Researcher: The target is phosphoglycolate phosphatase from Alphaproteobacteria: MPTTFPTPKLVIFDCDGVLVDSEVASNEVLVANLTRYGLQLTLAECMELFVGGTMKGVMAKARDMEADLPADWVADVYQEIYTRLKQGVPLVDGIPGLLAMLDTRGIPVCVASNGSEEKMRITLGPSGLWQRFHPNAIFSAHTLGVAKPEPGLFLAAASHFDVQARDCLVIEDSATGARAASRAGMRCLGYAPEGTGAKLLEQGAEVFGAMHQVPGLIGLSDAGA

The starting binder is a nanobody: QVQLQESGGGLVQPGGSLRLSCAASGFTISDNSMYWVRQAPEKGLEWVSVIIMDDGPAYYADSVKGRFTVSRDNAKNTLYLQMNSLKPEDAAQYYCAKYKIVGEDRELDVRGQGTQVTVSS

Co-folded model of the target and the binder:
Amino acid sequence: MPTTFPTPKLVIFDCDGVLVDSEVASNEVLVANLTRYGLQLTLAECMELFVGGTMKGVMAKARDMEADLPADWVADVYQEIYTRLKQGVPLVDGIPGLLAMLDTRGIPVCVASNGSEEKMRITLGPSGLWQRFHPNAIFSAHTLGVAKPEPGLFLAAASHFDVQARDCLVIEDSATGARAASRAGMRCLGYAPEGTGAKLLEQGAEVFGAMHQVPGLIGLSDAGA
Amino acid sequence: QVQLQESGGGLVQPGGSLRLSCAASGFTISDNSMYWVRQAPEKGLEWVSVIIMDDGPAYYADSVKGRFTVSRDNAKNTLYLQMNSLKPEDAAQYYCAKYKIVGEDRELDVRGQGTQVTVSS
Repeated sequence: MPTTFPTPKLVIFDCDGVLVDSEVASNEVLVANLTRYGLQLTLAECMELFVGGTMKGVMAKARDMEADLPADWVADVYQEIYTRLKQGVPLVDGIPGLLAMLDTRGIPVCVASNGSEEKMRITLGPSGLWQRFHPNAIFSAHTLGVAKPEPGLFLAAASHFDVQARDCLVIEDSATGARAASRAGMRCLGYAPEGTGAKLLEQGAEVFGAMHQVPGLIGLSDAGA
Repeated sequence: QVQLQESGGGLVQPGGSLRLSCAASGFTISDNSMYWVRQAPEKGLEWVSVIIMDDGPAYYADSVKGRFTVSRDNAKNTLYLQMNSLKPEDAAQYYCAKYKIVGEDRELDVRGQGTQVTVSS
């Protein structure tokens, strides 16, 4: 058989780190917040210590490192993060072009995120992408009661579009999301613009570094002359 | 009091069948996505199936697909797992569970005590 893979019938995007570049802004808020409570970290130190964990886990570890965090700290820090995200975050490079190409080919797209619909409205709204996906192409773990790394969120998205799992493509940037795609029986492209993507490879994703590469990876030529 | 109680485990020969039940109290089963998970002594916790809330569909791990069927009886507020063509690899403590989402991570909300399935040759 040729090495070209079939064109997907549905492309499922993660939101944070795939559609929008929200992670730097969120971690900058966390660093500033923890400094106010007695724990001074650089952005790099904060990301090394806390990325991949829950905010309750961050609270516990920060307290072990002598931060004087109040009882309501988790709710308060999320509110600070959301306030910052409302100022806007950039789209990930190459996303507008990729979405336009998929539209031209008539390939449906959707967003599937462990984050809430409110968070997606905040991060996707300023770019106009919220209106593009809402209400029929947004899949939130909060709304559905299922979350990555379990496959149910991606399977629910596929079912909504009446597409078989084997015909779906997932674009992810996290090991958690890549694991969910593998468990769903879906091909996963793992976005790793800054590194080797080792954690994504371990979960069965095909790693790539730039969104403009995606059409070639899924067997599509230029969008046509 | 929010509780789940599993039952229906037991000893079965390879190729046999069992039906597990999960009785819920303190919440409405159909309002929640409900999970079956299992834990064997030599393995960590393994996802088996989920049935999506609001009469949504069910999904299965590849290892059980075609052999296991999850269902619910809303009138009895009870979740079921029908297990057919059982294999030695299916031997485990089986749990039903529901999770809540906190931020972007799921957290265990409720899990029962489990029911043991033993498959002996």

Where do they meet?

Modeller: With each chain numbered sequentially, CDR1, CDR2 and framework Trp47 cover target Leu144 to Leu155, a loop and its flanking helices. CDR3 touches that loop too, and reaches target Lys56, Lys119 and His142. All structures and outcomes here are computed, not measured.

Researcher: Binder Ser33 hydrogen-bonds to target Leu144's backbone, and binder Glu107 forms a salt bridge with target Lys56. Would you expect p.Ser33Gln with p.Glu107Asp to loosen the hold?

Modeller: Yes, it loosens in the prediction. No reliable pose emerges, but glutamine may crowd the backbone, or aspartate may fall short of the lysine.

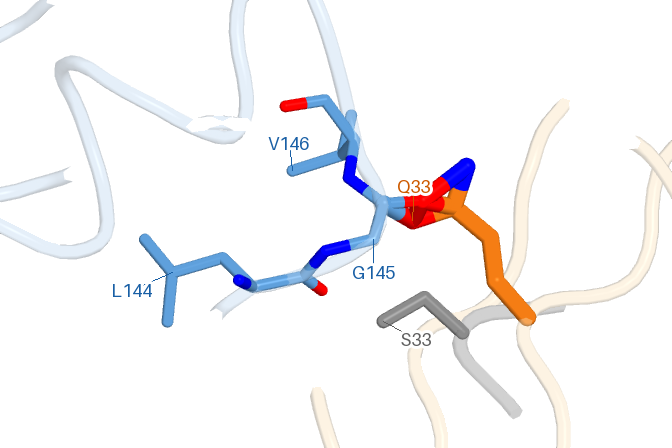
Edit p.Ser33Gln near target Leu144 to Val146, with the old side chain gray, the new orange and target residues blue. Throughout, dashed lines are the polar contacts of just the one model drawn; the text counts only contacts that most of the models share.

Researcher: In CDR2, Met53 touches target Leu144, and Tyr59 target Leu155. Is the p.Met53Tyr, p.Tyr59Asn variant a weaker or stronger partner?

Modeller: Weaker, the prediction suggests, and its placement is uncertain. Small, polar asparagine may cover the leucine poorly, though either edit could be responsible.

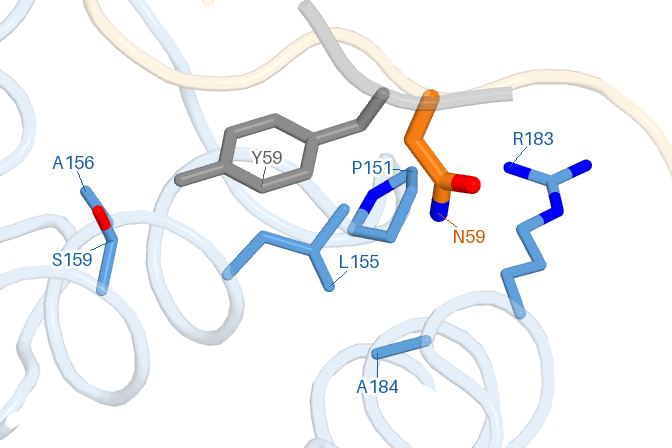
Edit p.Tyr59Asn near target Leu155, Ala156 and Ser159.

Researcher: In CDR3, Gly103's backbone hydrogen-bonds to target His142, while Arg106 touches target Ala147 and salt-bridges with Glu150. Tell me whether p.Gly103Tyr with p.Arg106Gly affects binding.

Modeller: It seems to: predicted binding improves, making this the baseline. Binder Tyr103 lies against target Ala75 and Tyr78, binder Gly106 has no lasting contact, and binder Tyr99 picks up target Ala147. The new aromatic packing may outweigh the lost salt bridge.

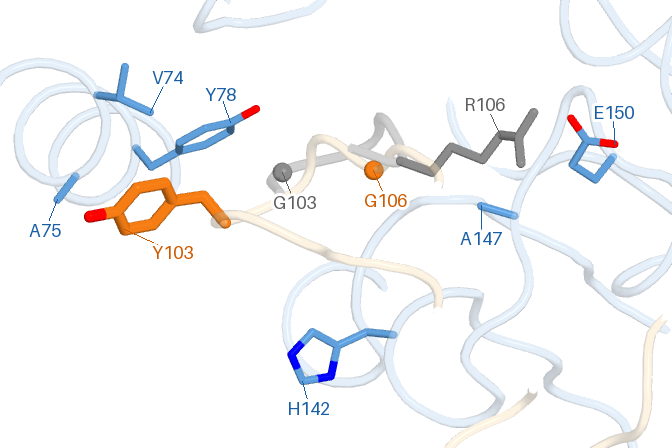
Edits p.Gly103Tyr and p.Arg106Gly with target Ala75, Tyr78, Ala147 and Glu150.

Researcher: Binder Ile52 touches target Val146. Binder Glu104 meets target Tyr78, hydrogen-bonds to Tyr82 and salt-bridges with Lys119. Would p.Ile52Leu with p.Glu104Ala loosen the hold?

Modeller: Yes, the modelled hold loosens sharply, leaving no dependable pose. Alanine cannot make glutamate's polar bonds, a plausible cause, though leucine's different branching may contribute.

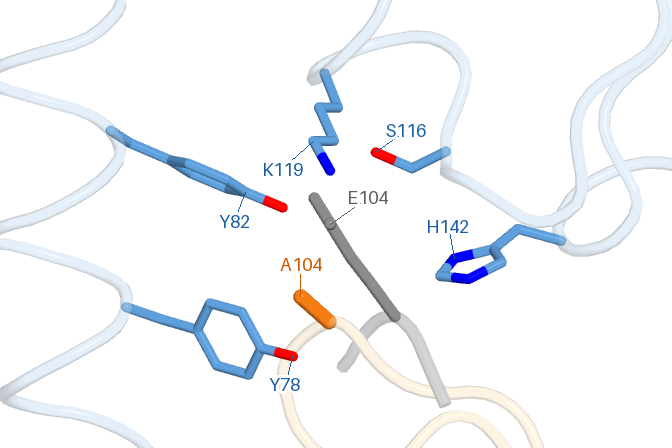
Edit p.Glu104Ala near target Tyr78, Tyr82 and Lys119.

Researcher: Neither Asp54 in CDR2 nor Lys100 in CDR3 keeps a target contact. Is the p.Asp54Asn, p.Lys100Arg variant weaker or stronger?

Modeller: Apparently neither, as computed, so the baseline stays. The new residues also lack steady contacts, which probably explains the tolerance.

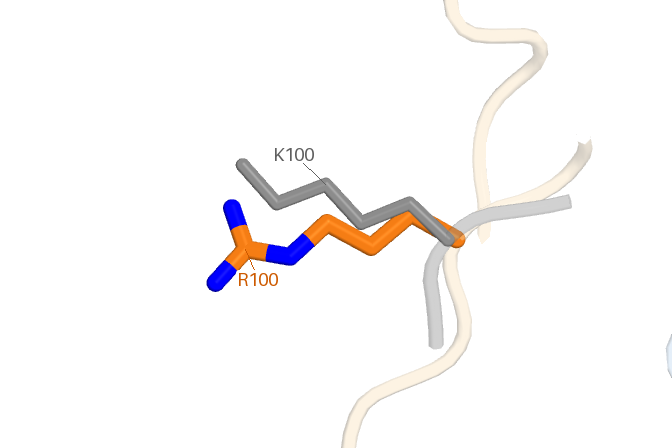
Edit p.Lys100Arg, with no target residue near enough to draw.

Researcher: Binder Ser33 meets target Leu144 and Gly145, and binder Glu104 pairs with target Lys119. Does p.Ser33Thr with p.Glu104Arg affect binding?

Modeller: It seems to: predicted binding weakens greatly, with no trustworthy pose. Arginine would put a positive charge beside the lysine, possibly turning attraction into repulsion, though threonine may share the blame.

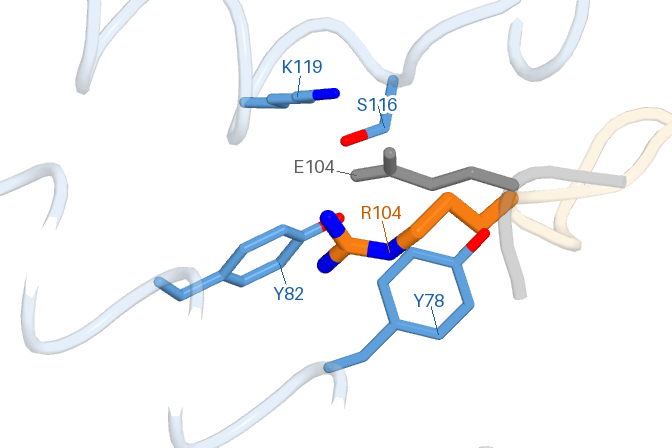
Edit p.Glu104Arg laid onto the baseline's pose, near target Tyr78, Tyr82 and Lys119.

Researcher: Binder Met53 rests on target Leu144. CDR3's Asp105 touches target Thr54 and hydrogen-bonds to Tyr78 and the Met55 and Lys56 backbones. Would p.Met53Arg with p.Asp105Ile loosen the hold?

Modeller: No, the predicted hold is about unchanged, and neither edit is kept. Binder Arg53 still meets target Leu144, while binder Ile105 disengages. The aspartate's bonds may be dispensable, unless arginine compensates.

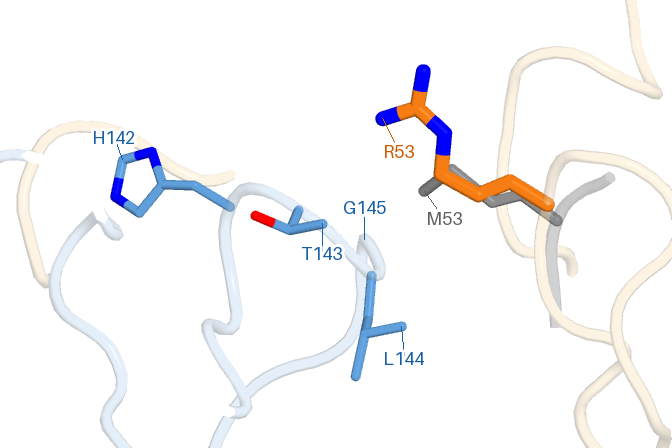
Edit p.Met53Arg near target His142 to Gly145.

Researcher: Binder Asp54 and Gly106 make no lasting contact. Is the p.Asp54Asn, p.Gly106Leu variant a weaker or stronger partner?

Modeller: Stronger, it appears from the prediction, and both edits enter the baseline. Binder Leu106 lies against target Ala147 and Glu150, and binder Ile101 gains target Gly145 and Val146. Since Asn54 stays unengaged, leucine filling space beside the loop is the likelier cause.

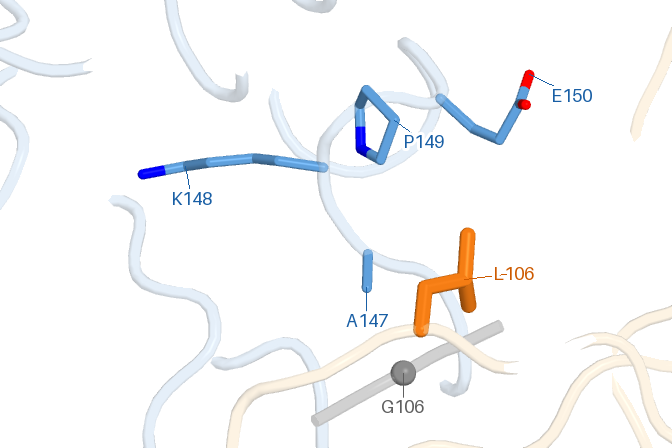
Edit p.Gly106Leu near target Ala147 to Glu150.

Researcher: That leucine's CDR3 neighbour Ile101 covers target Ala141, His142 and Gly145 to Ala147. Tell me whether p.Ile101Trp with p.Leu106Thr affects binding.

Modeller: It seems to: computed binding weakens sharply. Binder Trp101 misses target Val146 and Ala147, binder Thr106 keeps only Ala147, and binder Glu104 leaves target Asn114. Tryptophan may be too bulky here, and threonine too small.

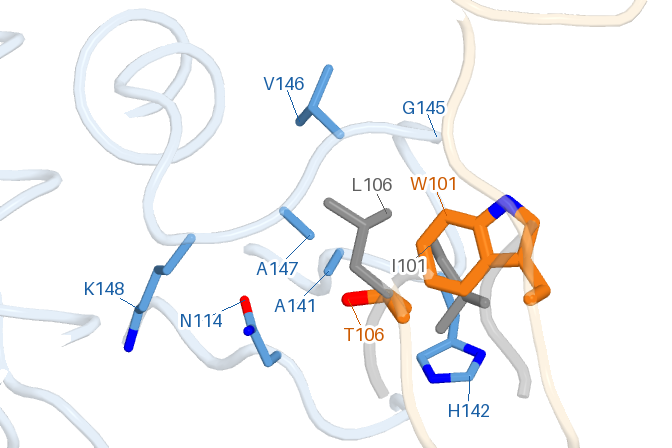
Edits p.Ile101Trp and p.Leu106Thr near target Asn114, His142, Val146 and Ala147.

Researcher: Binder Met53 touches target Leu144 and Gly145, and binder Tyr103 lies against target Ala75, Tyr78 and Tyr82. Would you expect p.Met53Val with p.Tyr103Phe to loosen the hold?

Modeller: Yes, the predicted hold loosens greatly. Binder Phe103 keeps tyrosine's contacts, but Val53 only grazes target Thr143 and Leu144. Valine's short reach is the likelier problem, although the missing hydroxyl could matter.

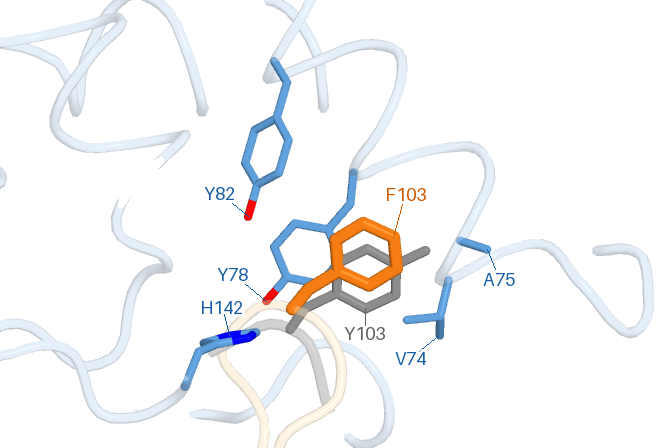
Edit p.Tyr103Phe near target Ala75, Tyr78 and Tyr82.

Researcher: With binder Met53 on that same patch and Lys100 unengaged, is the p.Met53Trp, p.Lys100Arg variant weaker or stronger?

Modeller: Stronger, as modelled, and it becomes the baseline. Binder Trp53 spans target His142 to Gly145 and hydrogen-bonds to Thr143's backbone. Binder Arg100 sits near the like-charged target Lys56, so the broad indole ring more plausibly supplies the gain.

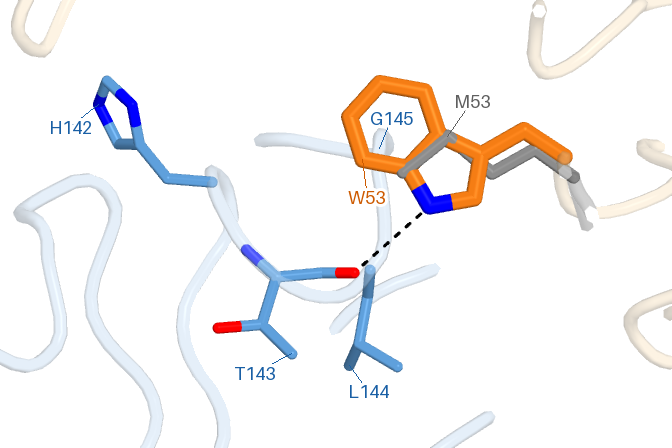
Edit p.Met53Trp near target His142 to Gly145.

Researcher: Binder Trp53 covers that stretch, while Asp105 touches target Thr54 and bonds to Met55's backbone. Does p.Trp53Lys with p.Asp105His affect binding?

Modeller: It seems to: predicted binding falls steeply. Binder Lys53 retains the bond to target Thr143 but rests only against Leu144, and binder His105 loses the backbone bond. A slender chain probably cannot replace the ring's surface, though histidine may also cost something.

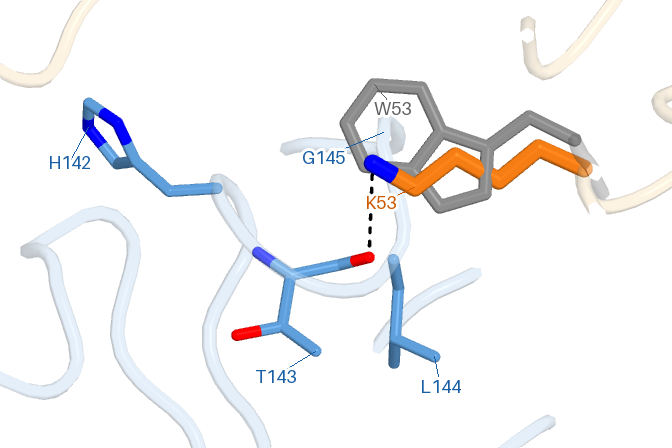
Edit p.Trp53Lys near target His142 to Gly145.

Researcher: Binder Ile101 sits against target Ala141, Val146 and Ala147, and binder Asp105 against target Thr54. Would p.Ile101Glu with p.Asp105Ile loosen the hold?

Modeller: Yes, the computed hold loosens drastically, and no pose is reliable. Ile105 is tolerated in an earlier pairing, so suspicion falls on burying glutamate's charge in a largely nonpolar patch.

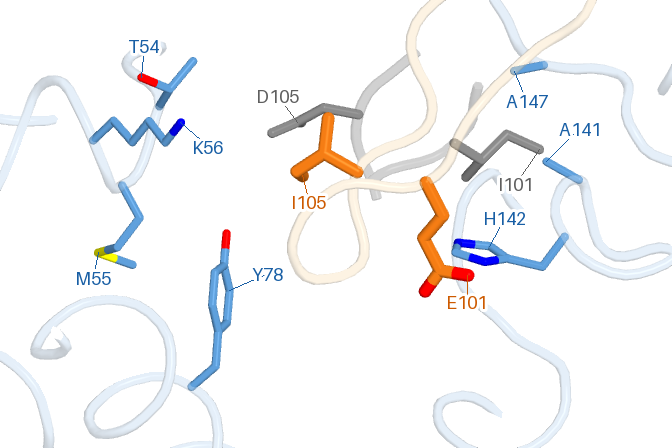
Edits p.Ile101Glu and p.Asp105Ile near target Thr54, Met55, Ala141 and Ala147.

Researcher: Binder Ile52 touches target Val146, beside binder Trp53 on target His142 to Gly145. Is the p.Ile52Trp, p.Trp53Gln variant a weaker or stronger partner?

Modeller: Much weaker, by prediction, with its placement unresolved. Tryptophan may not fit at 52, and glutamine probably covers less at 53.

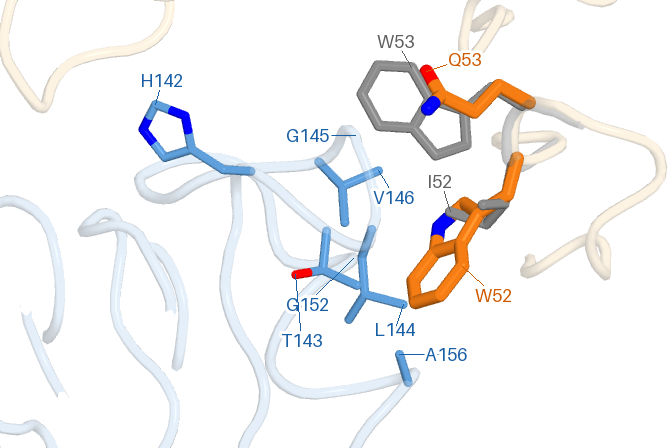
Edits p.Ile52Trp and p.Trp53Gln laid onto the baseline's pose, near target His142 to Val146.

Researcher: Binder Ser33 bonds to the backbones of target Leu144 and Gly145, residues that binder Trp53 also covers. Tell me whether p.Ser33Thr with p.Trp53Val affects binding.

Modeller: It seems to: modelled binding weakens. The binder shifts, its Thr33 bonds only to target Leu144, and its Val53 scarcely reaches that residue. Valine again looks too short, though threonine's extra methyl may contribute.

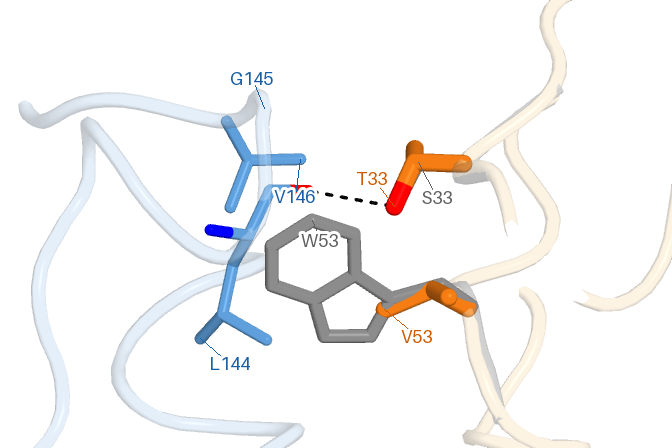
Edits p.Ser33Thr and p.Trp53Val near target Leu144 to Val146, with the baseline laid onto the variant's pose.

Researcher: CDR1's Tyr35 touches target Glu150, and binder Leu106 meets target Ala147, Pro149 and Glu150. Would p.Tyr35Asp with p.Leu106Pro loosen the hold?

Modeller: Yes, it loosens in the prediction. Binder Asp35 merely brushes target Gly145, and binder Pro106 keeps only target Ala147. Aspartate may be repelled by the glutamate, and proline may constrain CDR3.

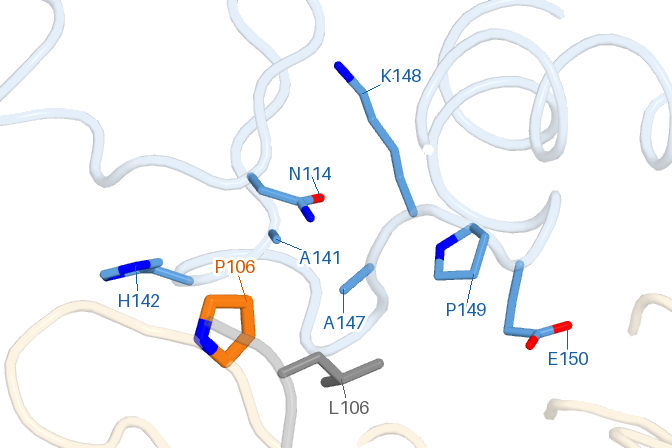
Edit p.Leu106Pro near target Ala147 to Glu150.

Researcher: Which design comes out best overall?

Modeller: The one carrying p.Met53Trp, p.Asp54Asn, p.Lys100Arg, p.Gly103Tyr and p.Arg106Leu, predicted to bind far better than the start, with a confidently modelled interface: QVQLQESGGGLVQPGGSLRLSCAASGFTISDNSMYWVRQAPEKGLEWVSVIIWNDGPAYYADSVKGRFTVSRDNAKNTLYLQMNSLKPEDAAQYYCAKYRIVYEDLELDVRGQGTQVTVSS

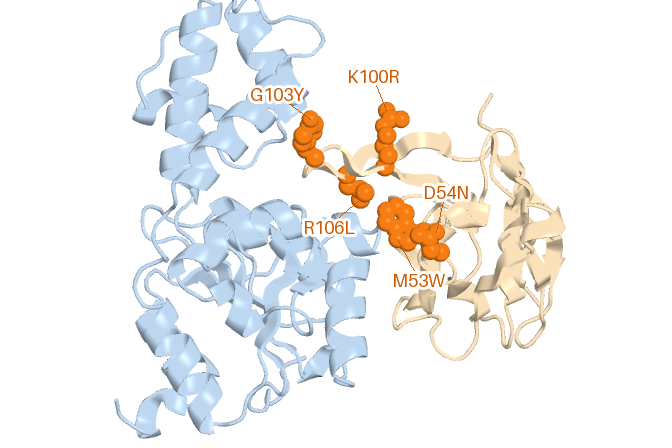
The final complex, target pale blue and binder pale orange, with side chains that differ from the start as orange spheres.

Researcher: What does this target want from a binder?

Modeller: The predictions favor broad nonpolar coverage of target Ala141 to Glu150, with tryptophan at binder position 53, isoleucine at 52 and 101, and leucine at 106. They also favor tyrosine at 103 against target Ala75 and Tyr78, glutamate at 104 facing target Lys119, a small hydrogen-bonding serine at 33, and keeping binder Tyr35, Tyr59 and Glu107. Binder positions 54 and 100 appear to accept conservative edits.

Because the edits come in pairs, each preference is an inference. With that caution, the predictions argue against valine at 53, extra bulk at 52 or 101, negative charge at 35 or 101, and removing or reversing the charge at 104.